# Designing an antibody Fv against a Collinsella DUF7674 protein

The binder covers a largely helical surface of a DUF7674 domain-containing protein from unclassified Collinsella, where acidic side chains lie among exposed aromatic and aliphatic ones. All structures and outcomes here are computed, and none comes from an experiment.

Target sequence: MTEHELNAILMDAFPELKEELTLYMEEDGDGMDTGCFLTHEDVLHPFIDQAFKDEDQQILKRVGAYVERLLNLNDEYAENVAIVGIVEWIALDRPPLASLIPFGPKAQAAISEYRAEGNAQ

Starting Fv: VH: DVQLQESGPSLVKPSQTLSLTCSVTGDSIEDYAWSWIRKFPGNRLEYMGYVAWDGGTFYNPSLKSRISITRDTSKNQYYLDLNSVTTEDTATYYCANGRSPYWGQGTLVTVSA VL: DIVLTQSPATLSVTPGNSVSLSCRASQSIYGVVHWYQQKSHESPRLLIKYQKALESGIPSRFSGSGSGTDFTLSINSVETEDFGMYFCQQYLVLPYTFGGGTKLEIK

Co-folded model of the target and the binder:
């Protein structure tokens, strides 16, 4: 899966971010080919943080659905963006979000693995 | 501002346990994962492991039988214990925020008879 | 473990000239690579995250590029304050790993 394709999925899932993503991608210089770890960290993460501050449970539900959508693509890049780019960030750096976001079964399994002894999956 | 400071002995004898403390100021350690990283003579860096906010841990497999990372949230500190050290464990030890760019100043620990 | 190979090991440069430092990963890491600077007796300082994103407070003469397994840190018009060690780090797969470093020194 390409950066273009995954960034398009991000814009589809969060249409309210479309303008901010477009501006970010213009500053980046690569447009829709901008690295997806960057678009998720610099645009999606602040959006999730704001939803937490605003107690916007509807946005948090959409985040959970988005992560499961990426994991269900059965694509290594999409899986890495979902797990490392979103789930790991929440599990290690945003603990309250781990209980507030209604994650599906694949994401819940990944969160549990960051708390086990030994190697994280 | 988050600040991290390592403390502990600068000299440890072979076969003993190396024990270090990281004191964190400017934020609560309950909010993040906290790591230990070491730099060997010759500039090789090794990620040793972390302790997460809920006490869960990850340890580098190269160290798994010897390493323990723990925390005390009431003191806002976390700790490294490395058992059965040898001269090959001589390094500068850094505490660091898990995914954040915050690093401590580092403390040199020499393992020598 | 993912191996990061940095080259050259040492790079001598006259201030004012431009340089590029290489980091090669043993497998694709999707740009999940950071660049650090470490001067003598200091802790590492994050310069670049995710191969190209400049950290706040880092001069614009630093830039990063690459794809897949090959990543480059570039410094336009090196200044005397830039001399020191440079490390790349991947953080896609635990344990996170570092390159062996490139020493940037005055020619």
């Amino acid at each position: 899966m390409t950066e273009h394709e995954l960034n398009a999925i991000l814009m589809d899932a969060f249409p309210e971010l479309k303008e901010e993503l477009t501006l970010y991608m213009e500053e980046d210089g690569d447009g829709m080919d901008t690295g997806c770890f960057l678009t998720h960290e610099d645009v999606l993460h602040p959006f999730i943080d704001q939803a937490f501050k605003d107690e916007d449970q509807q946005i948090l539900k959409r985040v959970g659905a988005y992560v499961e959508r990426l994991l269900n693509l059965n694509d290594e890049y999409a899986e890495n963006v979902a797990i490392v780019g979103i789930v790991e960030w929440i599990a290690l750096d945003r603990p309250p979000l781990a209980s507030l976001i209604p994650f599906g079964p694949k994401a819940q399994a990944a969160i549990s693995e960051y708390r086990a002894e030994g190697n994280a999956q | 501002d988050v600040q991290l400071q390592e403390s502990g002995p600068s000299l440890v004898k072979p076969s003993q346990t190396l024990s270090l403390t990281c004191s964190v100021t400017g934020d609560s350690i309950e909010d993040y994962a906290w790591s230990w990283i070491r730099k060997f003579p010759g500039n090789r860096l090794e990620y040793m492991g972390y302790v997460a906010w809920d006490g869960g841990t990850f340890y580098n497999p190269s160290l798994k039988s010897r390493i323990s990372i723990t925390r005390d949230t009431s003191k806002n500190q976390y700790y490294l214990d490395l058992n059965s050290v040898t001269t090959e464990d001589t390094a500068t030890y850094y505490c660091a925020n898990g995914r954040s760019p915050y690093w401590g100043q580092g403390t040199l620990v020499t393992v020598s008879a | 473990d993912i191996v990061l190979t940095q080259s050259p090991a040492t790079l001598s440069v006259t201030p004012g000239n431009s340089v590029s430092l290489s980091c090669r990963a043993s497998q694709s890491i999707y740009g999940v690579v950071h660049w650090y600077q470490q001067k003598s007796h200091e802790s590492p300082r994050l310069l670049i995250k995710y191969q190209k994103a400049l950290e706040s407070g880092i001069p614009s003469r630093f830039s990063g590029s690459g794809s897949g397994t090959d990543f480059t840190l570039s410094i336009n018009s090196v200044e005397t304050e830039d001399f020191g060690m440079y490390f790349c780090q991947q953080y896609l797969v635990l344990p996170y790993t570092f390159g062996g470093g490139t020493k940037l020194e005055i020619k």

Numbering is sequential along each chain and follows no antibody scheme. Initially, the light chain covers target F37, L38 and nearby acids, while the heavy chain surrounds target L92 and reaches R115. Each variant builds on the current lead, the best design so far.

## 1. Light-chain positions 30 and 53

By the model's reckoning, changing light-chain Y to D at position 30 and A to G at position 53 makes a stronger binder than the start. In CDR-L1, Y30 lay against target F37 and Y77 and hydrogen-bonded to E76; D30 keeps Y77 and bonds to N80 instead. Position 53 grazes target L38 either way. Neither change is isolated, and both are carried forward.

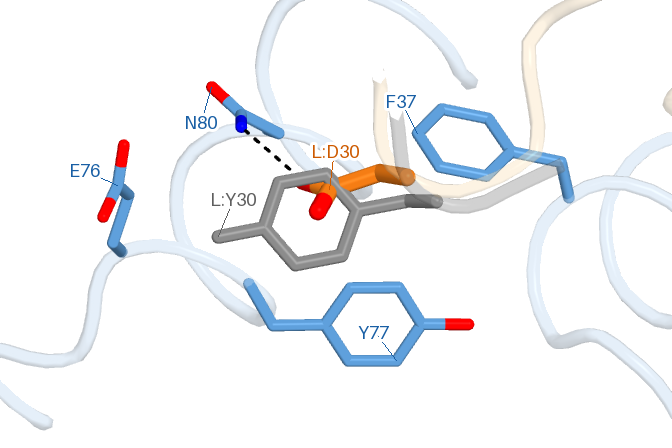
Light-chain Y to D at position 30, with the old side chain gray, the new one orange, and target F37, E76, Y77 and N80 blue. In every panel, a dashed line is a polar contact in that particular model; the text counts only contacts that most of the models share.

## 2. Light-chain positions 32 and 96

Against the current lead, light-chain V to Y at position 32 with Y to F at position 96 loses heavily on predicted affinity. V32 rested on target F37, and Y96 hydrogen-bonded to target E88. The variant cannot be placed reliably, so crowding near F37 and the missing hydroxyl are only possible causes.

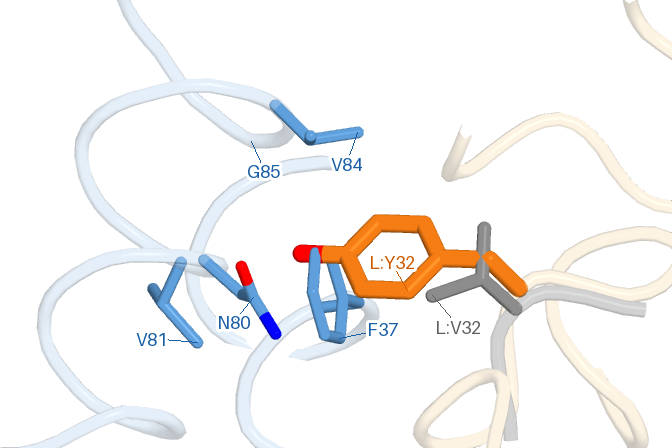
Light-chain V to Y at position 32, overlaid on the earlier pose near target F37, N80 and V84.

## 3. Heavy-chain position 30

In our computational screen, heavy-chain E to T at position 30 leaves binding essentially unchanged. This CDR-H1 residue had no stable contact and now only brushes target P95, suggesting a peripheral site. Heavy-chain R99 loses contact with target L92. The change is not kept.

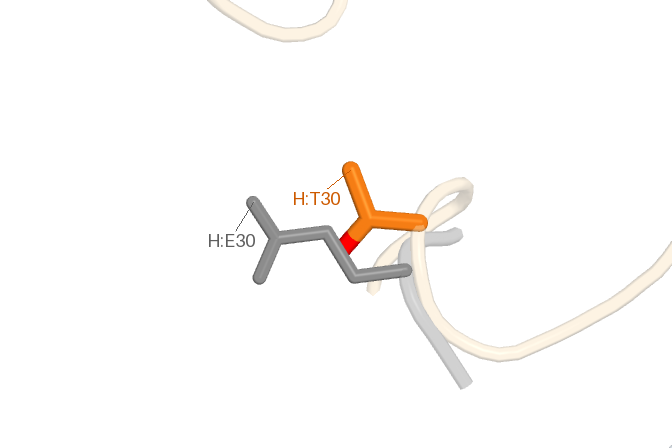
Heavy-chain E to T at position 30, with no target residue near enough to draw.

## 4. Heavy-chain position 56

Introduced into the current lead, heavy-chain G to D at position 56 produces no net change in predicted binding. Where glycine skimmed target R115, this CDR-H2 aspartate forms a salt bridge and also hydrogen-bonds to N119. However, heavy-chain D54 stops packing against R115 and light-chain Y96 loses its bond to target E88, perhaps cancelling the gain. Glycine stays.

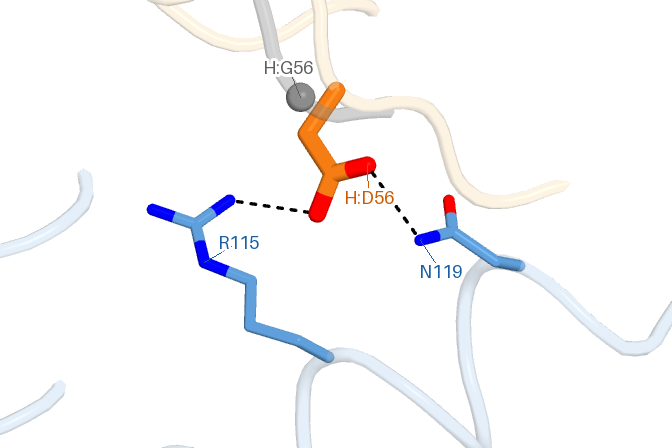
Heavy-chain G to D at position 56, beside target R115 and N119.

## 5. Heavy-chain position 101

With heavy-chain P to R at position 101, the binder is predicted to outperform the current lead. Proline made no lasting contact, whereas this CDR-H3 arginine forms a salt bridge with target E41. Heavy-chain R99 also gains a bridge to target D93, and light-chain Y91 settles against target E88. Positive charge plausibly suits this acidic region, and the change is retained.

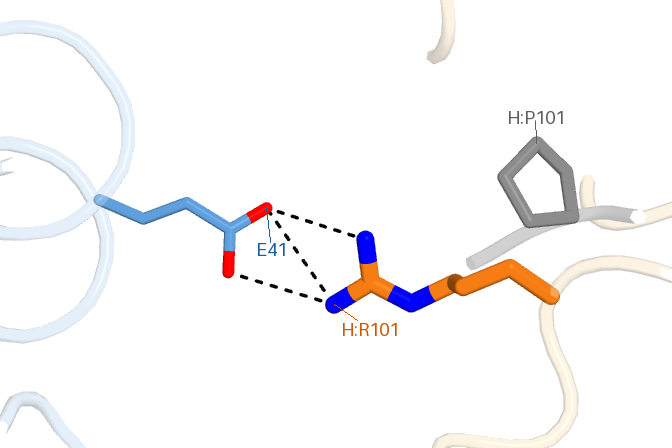
Heavy-chain P to R at position 101, beside target E41.

## 6. Heavy-chain positions 31 and 53

By the model's reckoning, heavy-chain D to N at position 31 with W to H at position 53 binds as well as the current lead. Position 31 still only brushes the target, and the smaller ring at 53 preserves contact with target P95, so tryptophan's bulk seems dispensable. Neither change is adopted here.

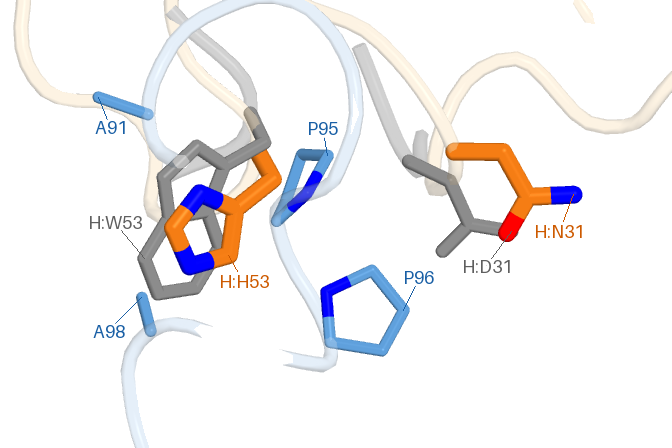
Heavy-chain W to H at position 53 and D to N at position 31, near target A91, P95 and P96.

## 7. Heavy-chain position 56, light-chain positions 32 and 92

Combining heavy-chain G to N at position 56 with light-chain V to W at position 32 and L to T at position 92 loses badly on predicted affinity. Previously, G56 skimmed the target near R115, while V32 and L92 met target F37 and N80, respectively. No dependable structure emerges. As in variant 2, a large ring at 32 may not fit, though it is never tested alone.

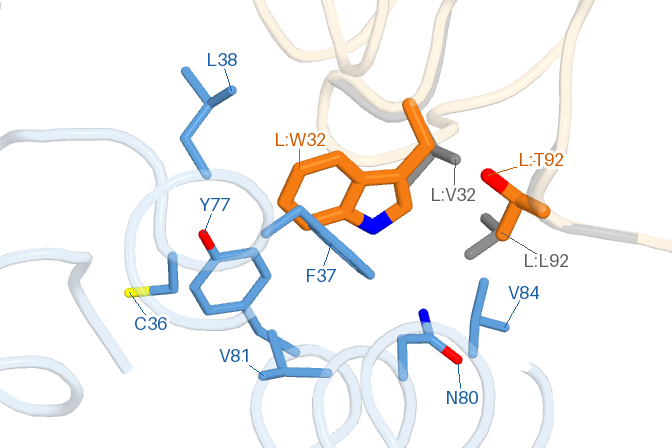
Light-chain V to W at position 32 and L to T at position 92, overlaid on the earlier pose near target F37 and N80.

## 8. Heavy-chain position 50, light-chain positions 52 and 92

Heavy-chain Y to F at position 50, with light-chain K to N at position 52 and L to G at position 92, is predicted to weaken binding greatly. F50 retains target L92 but lacks the hydroxyl that bonded to the Y114 backbone. N52 forfeits salt bridges to target D28 and D30, and both G92 and light-chain D30 lose target N80. Any of these losses could contribute.

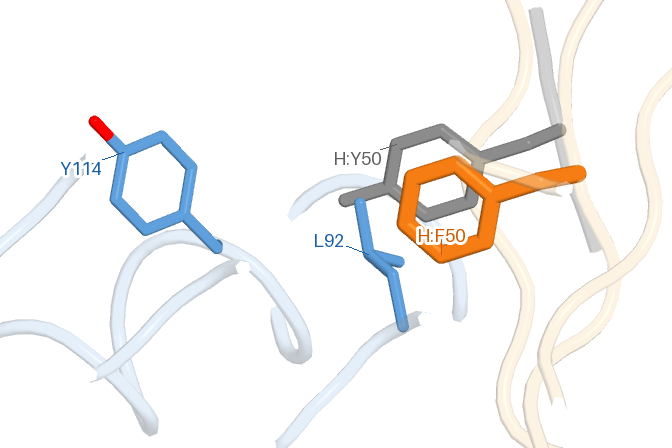
Heavy-chain Y to F at position 50, beside target L92 and Y114.

## 9. Light-chain position 30

Introduced into the current lead, light-chain D to F at position 30 makes no net difference to modelled binding. The ring trades the hydrogen bond to target N80 for packing across E76, Y77 and N80. Polar and aromatic contacts appear comparably useful here, and aspartate remains.

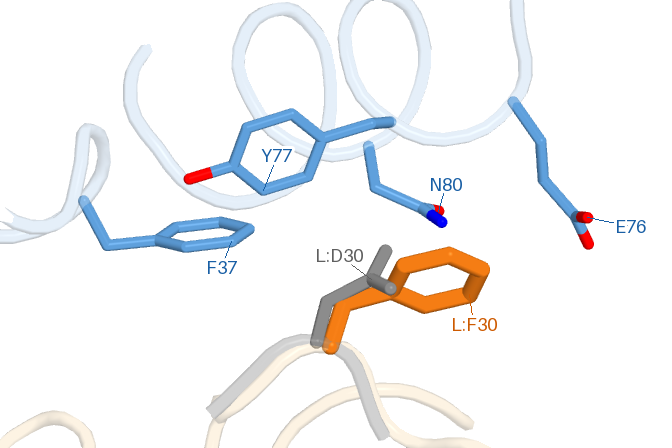
Light-chain D to F at position 30, near target E76, Y77 and N80.

## 10. Heavy-chain position 31

With heavy-chain D to N at position 31 alone, the binder is predicted to perform like the current lead. Both residues merely graze target D93 and P95, which may explain why removing the charge matters little. The lead stands.

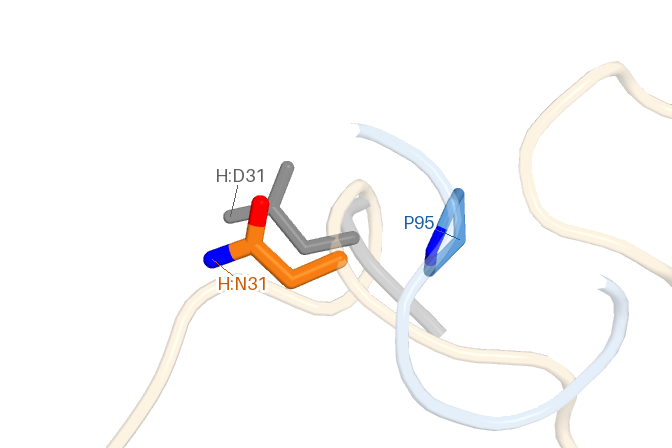
Heavy-chain D to N at position 31, beside target P95.

## 11. Heavy-chain position 32, light-chain positions 50 and 92

By the model's reckoning, heavy-chain Y to I at position 32, with light-chain Y to D at position 50 and L to S at position 92, gives a far weaker binder. Y32 contacted target D93, L92 met target N80, and Y50 covered target F37, L38 and E41. The new binding geometry is uncertain, but replacing a ring with an acid beside E41 could both cost packing and add repulsion.

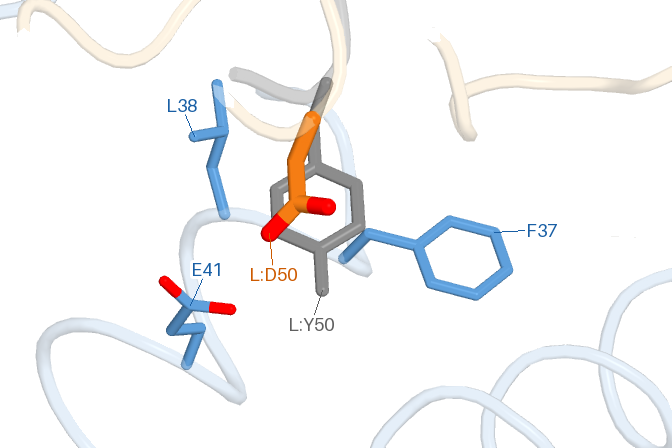
Light-chain Y to D at position 50, overlaid on the earlier pose near target F37, L38 and E41.

## 12. Heavy-chain positions 31 and 32, light-chain position 91

Against the current lead, heavy-chain D to N at position 31 and Y to A at position 32, with light-chain Y to R at position 91, wins on predicted affinity. N31 now rests on target P96, while A32 and R91 give up packing against target D93 and E88, respectively. These contacts do not readily explain the gain, especially since N31 alone was neutral. Arginine may complement the acidic surroundings. All three changes are kept.

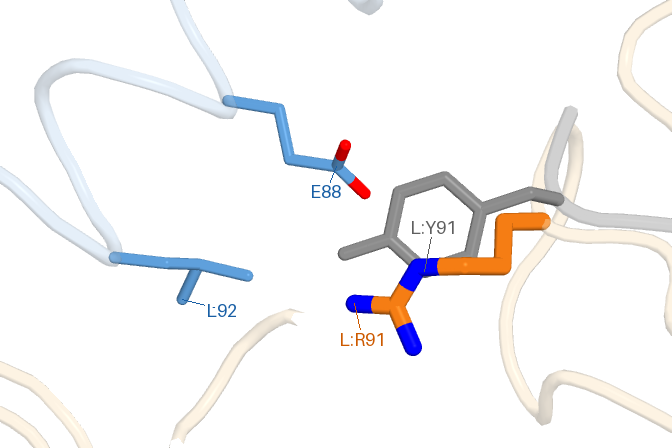
Light-chain Y to R at position 91, near target E88 and L92.

## 13. Heavy-chain positions 32 and 50, light-chain position 91

In our computational screen, heavy-chain A to T at position 32 and Y to V at position 50, with light-chain R to M at position 91, weakens binding. T32 gains hydrogen bonds to target D93 and the L92 backbone, but V50 loses tyrosine's hold on target L92 and Y114, and M91 removes a charge near target E88. The losses apparently outweigh the new bonds.

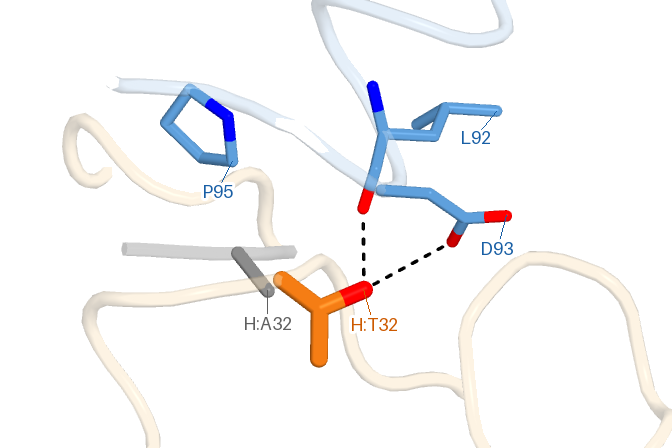
Heavy-chain A to T at position 32, near target L92, D93 and P95.

## 14. Light-chain positions 50, 92 and 96

Introduced together, light-chain Y to P at position 50, L to F at position 92 and Y to F at position 96 produce a large loss in predicted binding. No trustworthy complex results. Proline removes the ring covering target F37, L38 and E41 and may distort CDR-L2, but disturbed contacts with target N80 and E88 could also contribute.

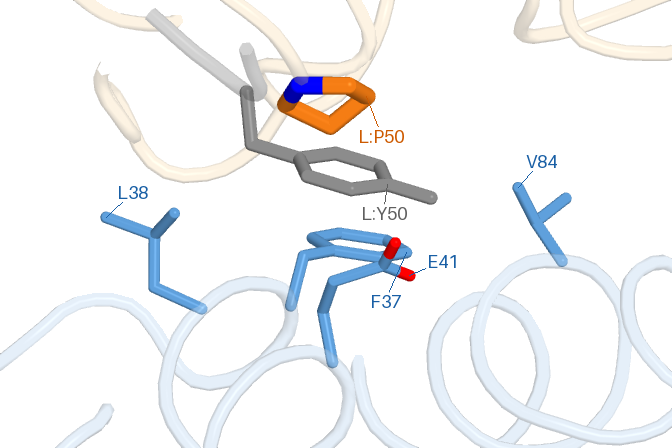
Light-chain Y to P at position 50, overlaid on the earlier pose near target F37, L38 and E41.

## 15. Heavy-chain positions 52, 53 and 58

With heavy-chain A to D at position 52, W to H at position 53 and F to Y at position 58, the binder is predicted to outperform the current lead. Positions 52 and 58 lacked stable contacts; now D52 forms a salt bridge with target R115 and Y58 lies against target G118. H53 keeps target P95 but relinquishes A91 and R115. The new charge pair is a plausible contributor, though not isolated. All three changes are kept.

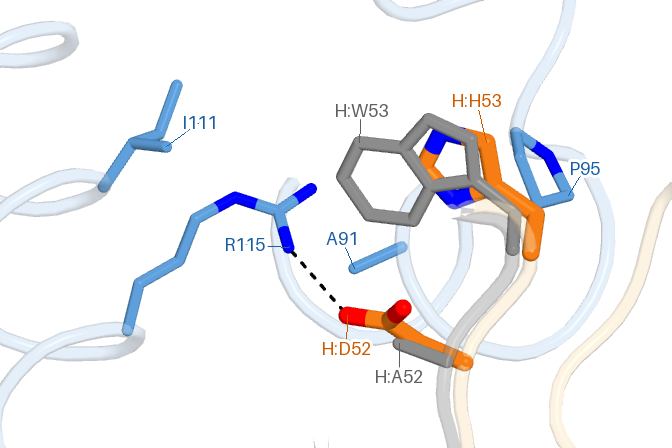
Heavy-chain W to H at position 53 and A to D at position 52, near target P95 and R115.

## 16. Heavy-chain positions 56, 58 and 59

By the model's reckoning, changing heavy-chain G to H at position 56, Y to M at position 58 and Y to F at position 59 makes as good a binder as the current lead. H56 gains packing against target R115, perhaps offsetting M58's looser contact with target G118 and F59's loss of target Q121. None is adopted.

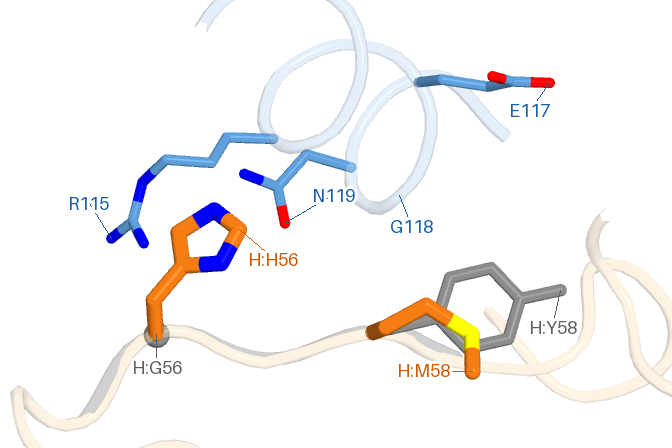
Heavy-chain G to H at position 56 and Y to M at position 58, near target R115, G118 and N119.

## What the target wants from a binder

Variant 15 is the best overall, with predicted binding far better than the start.

Final Fv: VH: DVQLQESGPSLVKPSQTLSLTCSVTGDSIENAAWSWIRKFPGNRLEYMGYVDHDGGTYYNPSLKSRISITRDTSKNQYYLDLNSVTTEDTATYYCANGRSRYWGQGTLVTVSA VL: DIVLTQSPATLSVTPGNSVSLSCRASQSIDGVVHWYQQKSHESPRLLIKYQKGLESGIPSRFSGSGSGTDFTLSINSVETEDFGMYFCQQRLVLPYTFGGGTKLEIK

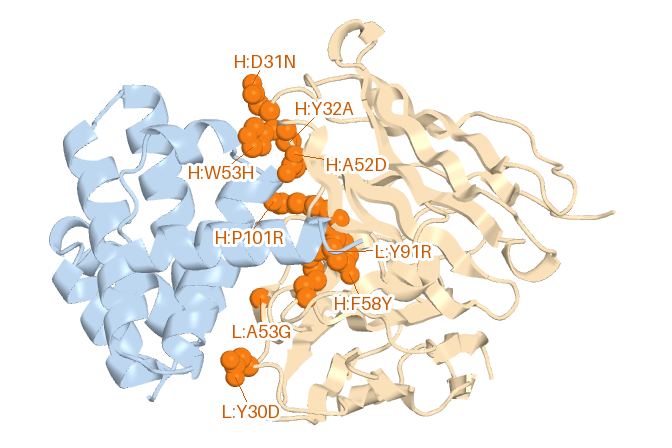
The final complex, with the target pale blue, the binder pale orange and side chains that differ from the start as orange spheres.

The predictions favor matching charge locally. Light-chain K49 and K52 pair with target D42, D28 and D30, and heavy-chain R99 with target E41 and D93. Heavy-chain R101 is the only change shown to help alone, although its salt bridge is not among the final contacts. Target R115 instead takes acids, at heavy-chain positions 52 and 54.

They also favor keeping tyrosine at position 50 of both chains: the light-chain ring on target F37, L38 and E41, and the heavy-chain ring on target L92 and Y114. Heavy-chain A33 holds target L92 through its backbone. Light-chain V32 and L92 supply aliphatic packing, and light-chain Y96 offers a hydroxyl to target E88. Light-chain position 30 and heavy-chain positions 30 and 56 appear more tolerant.

The predictions argue against large rings at light-chain position 32 and against replacing either Y50 or light-chain K52, L92 or Y96, although each of these warnings rests on combined changes.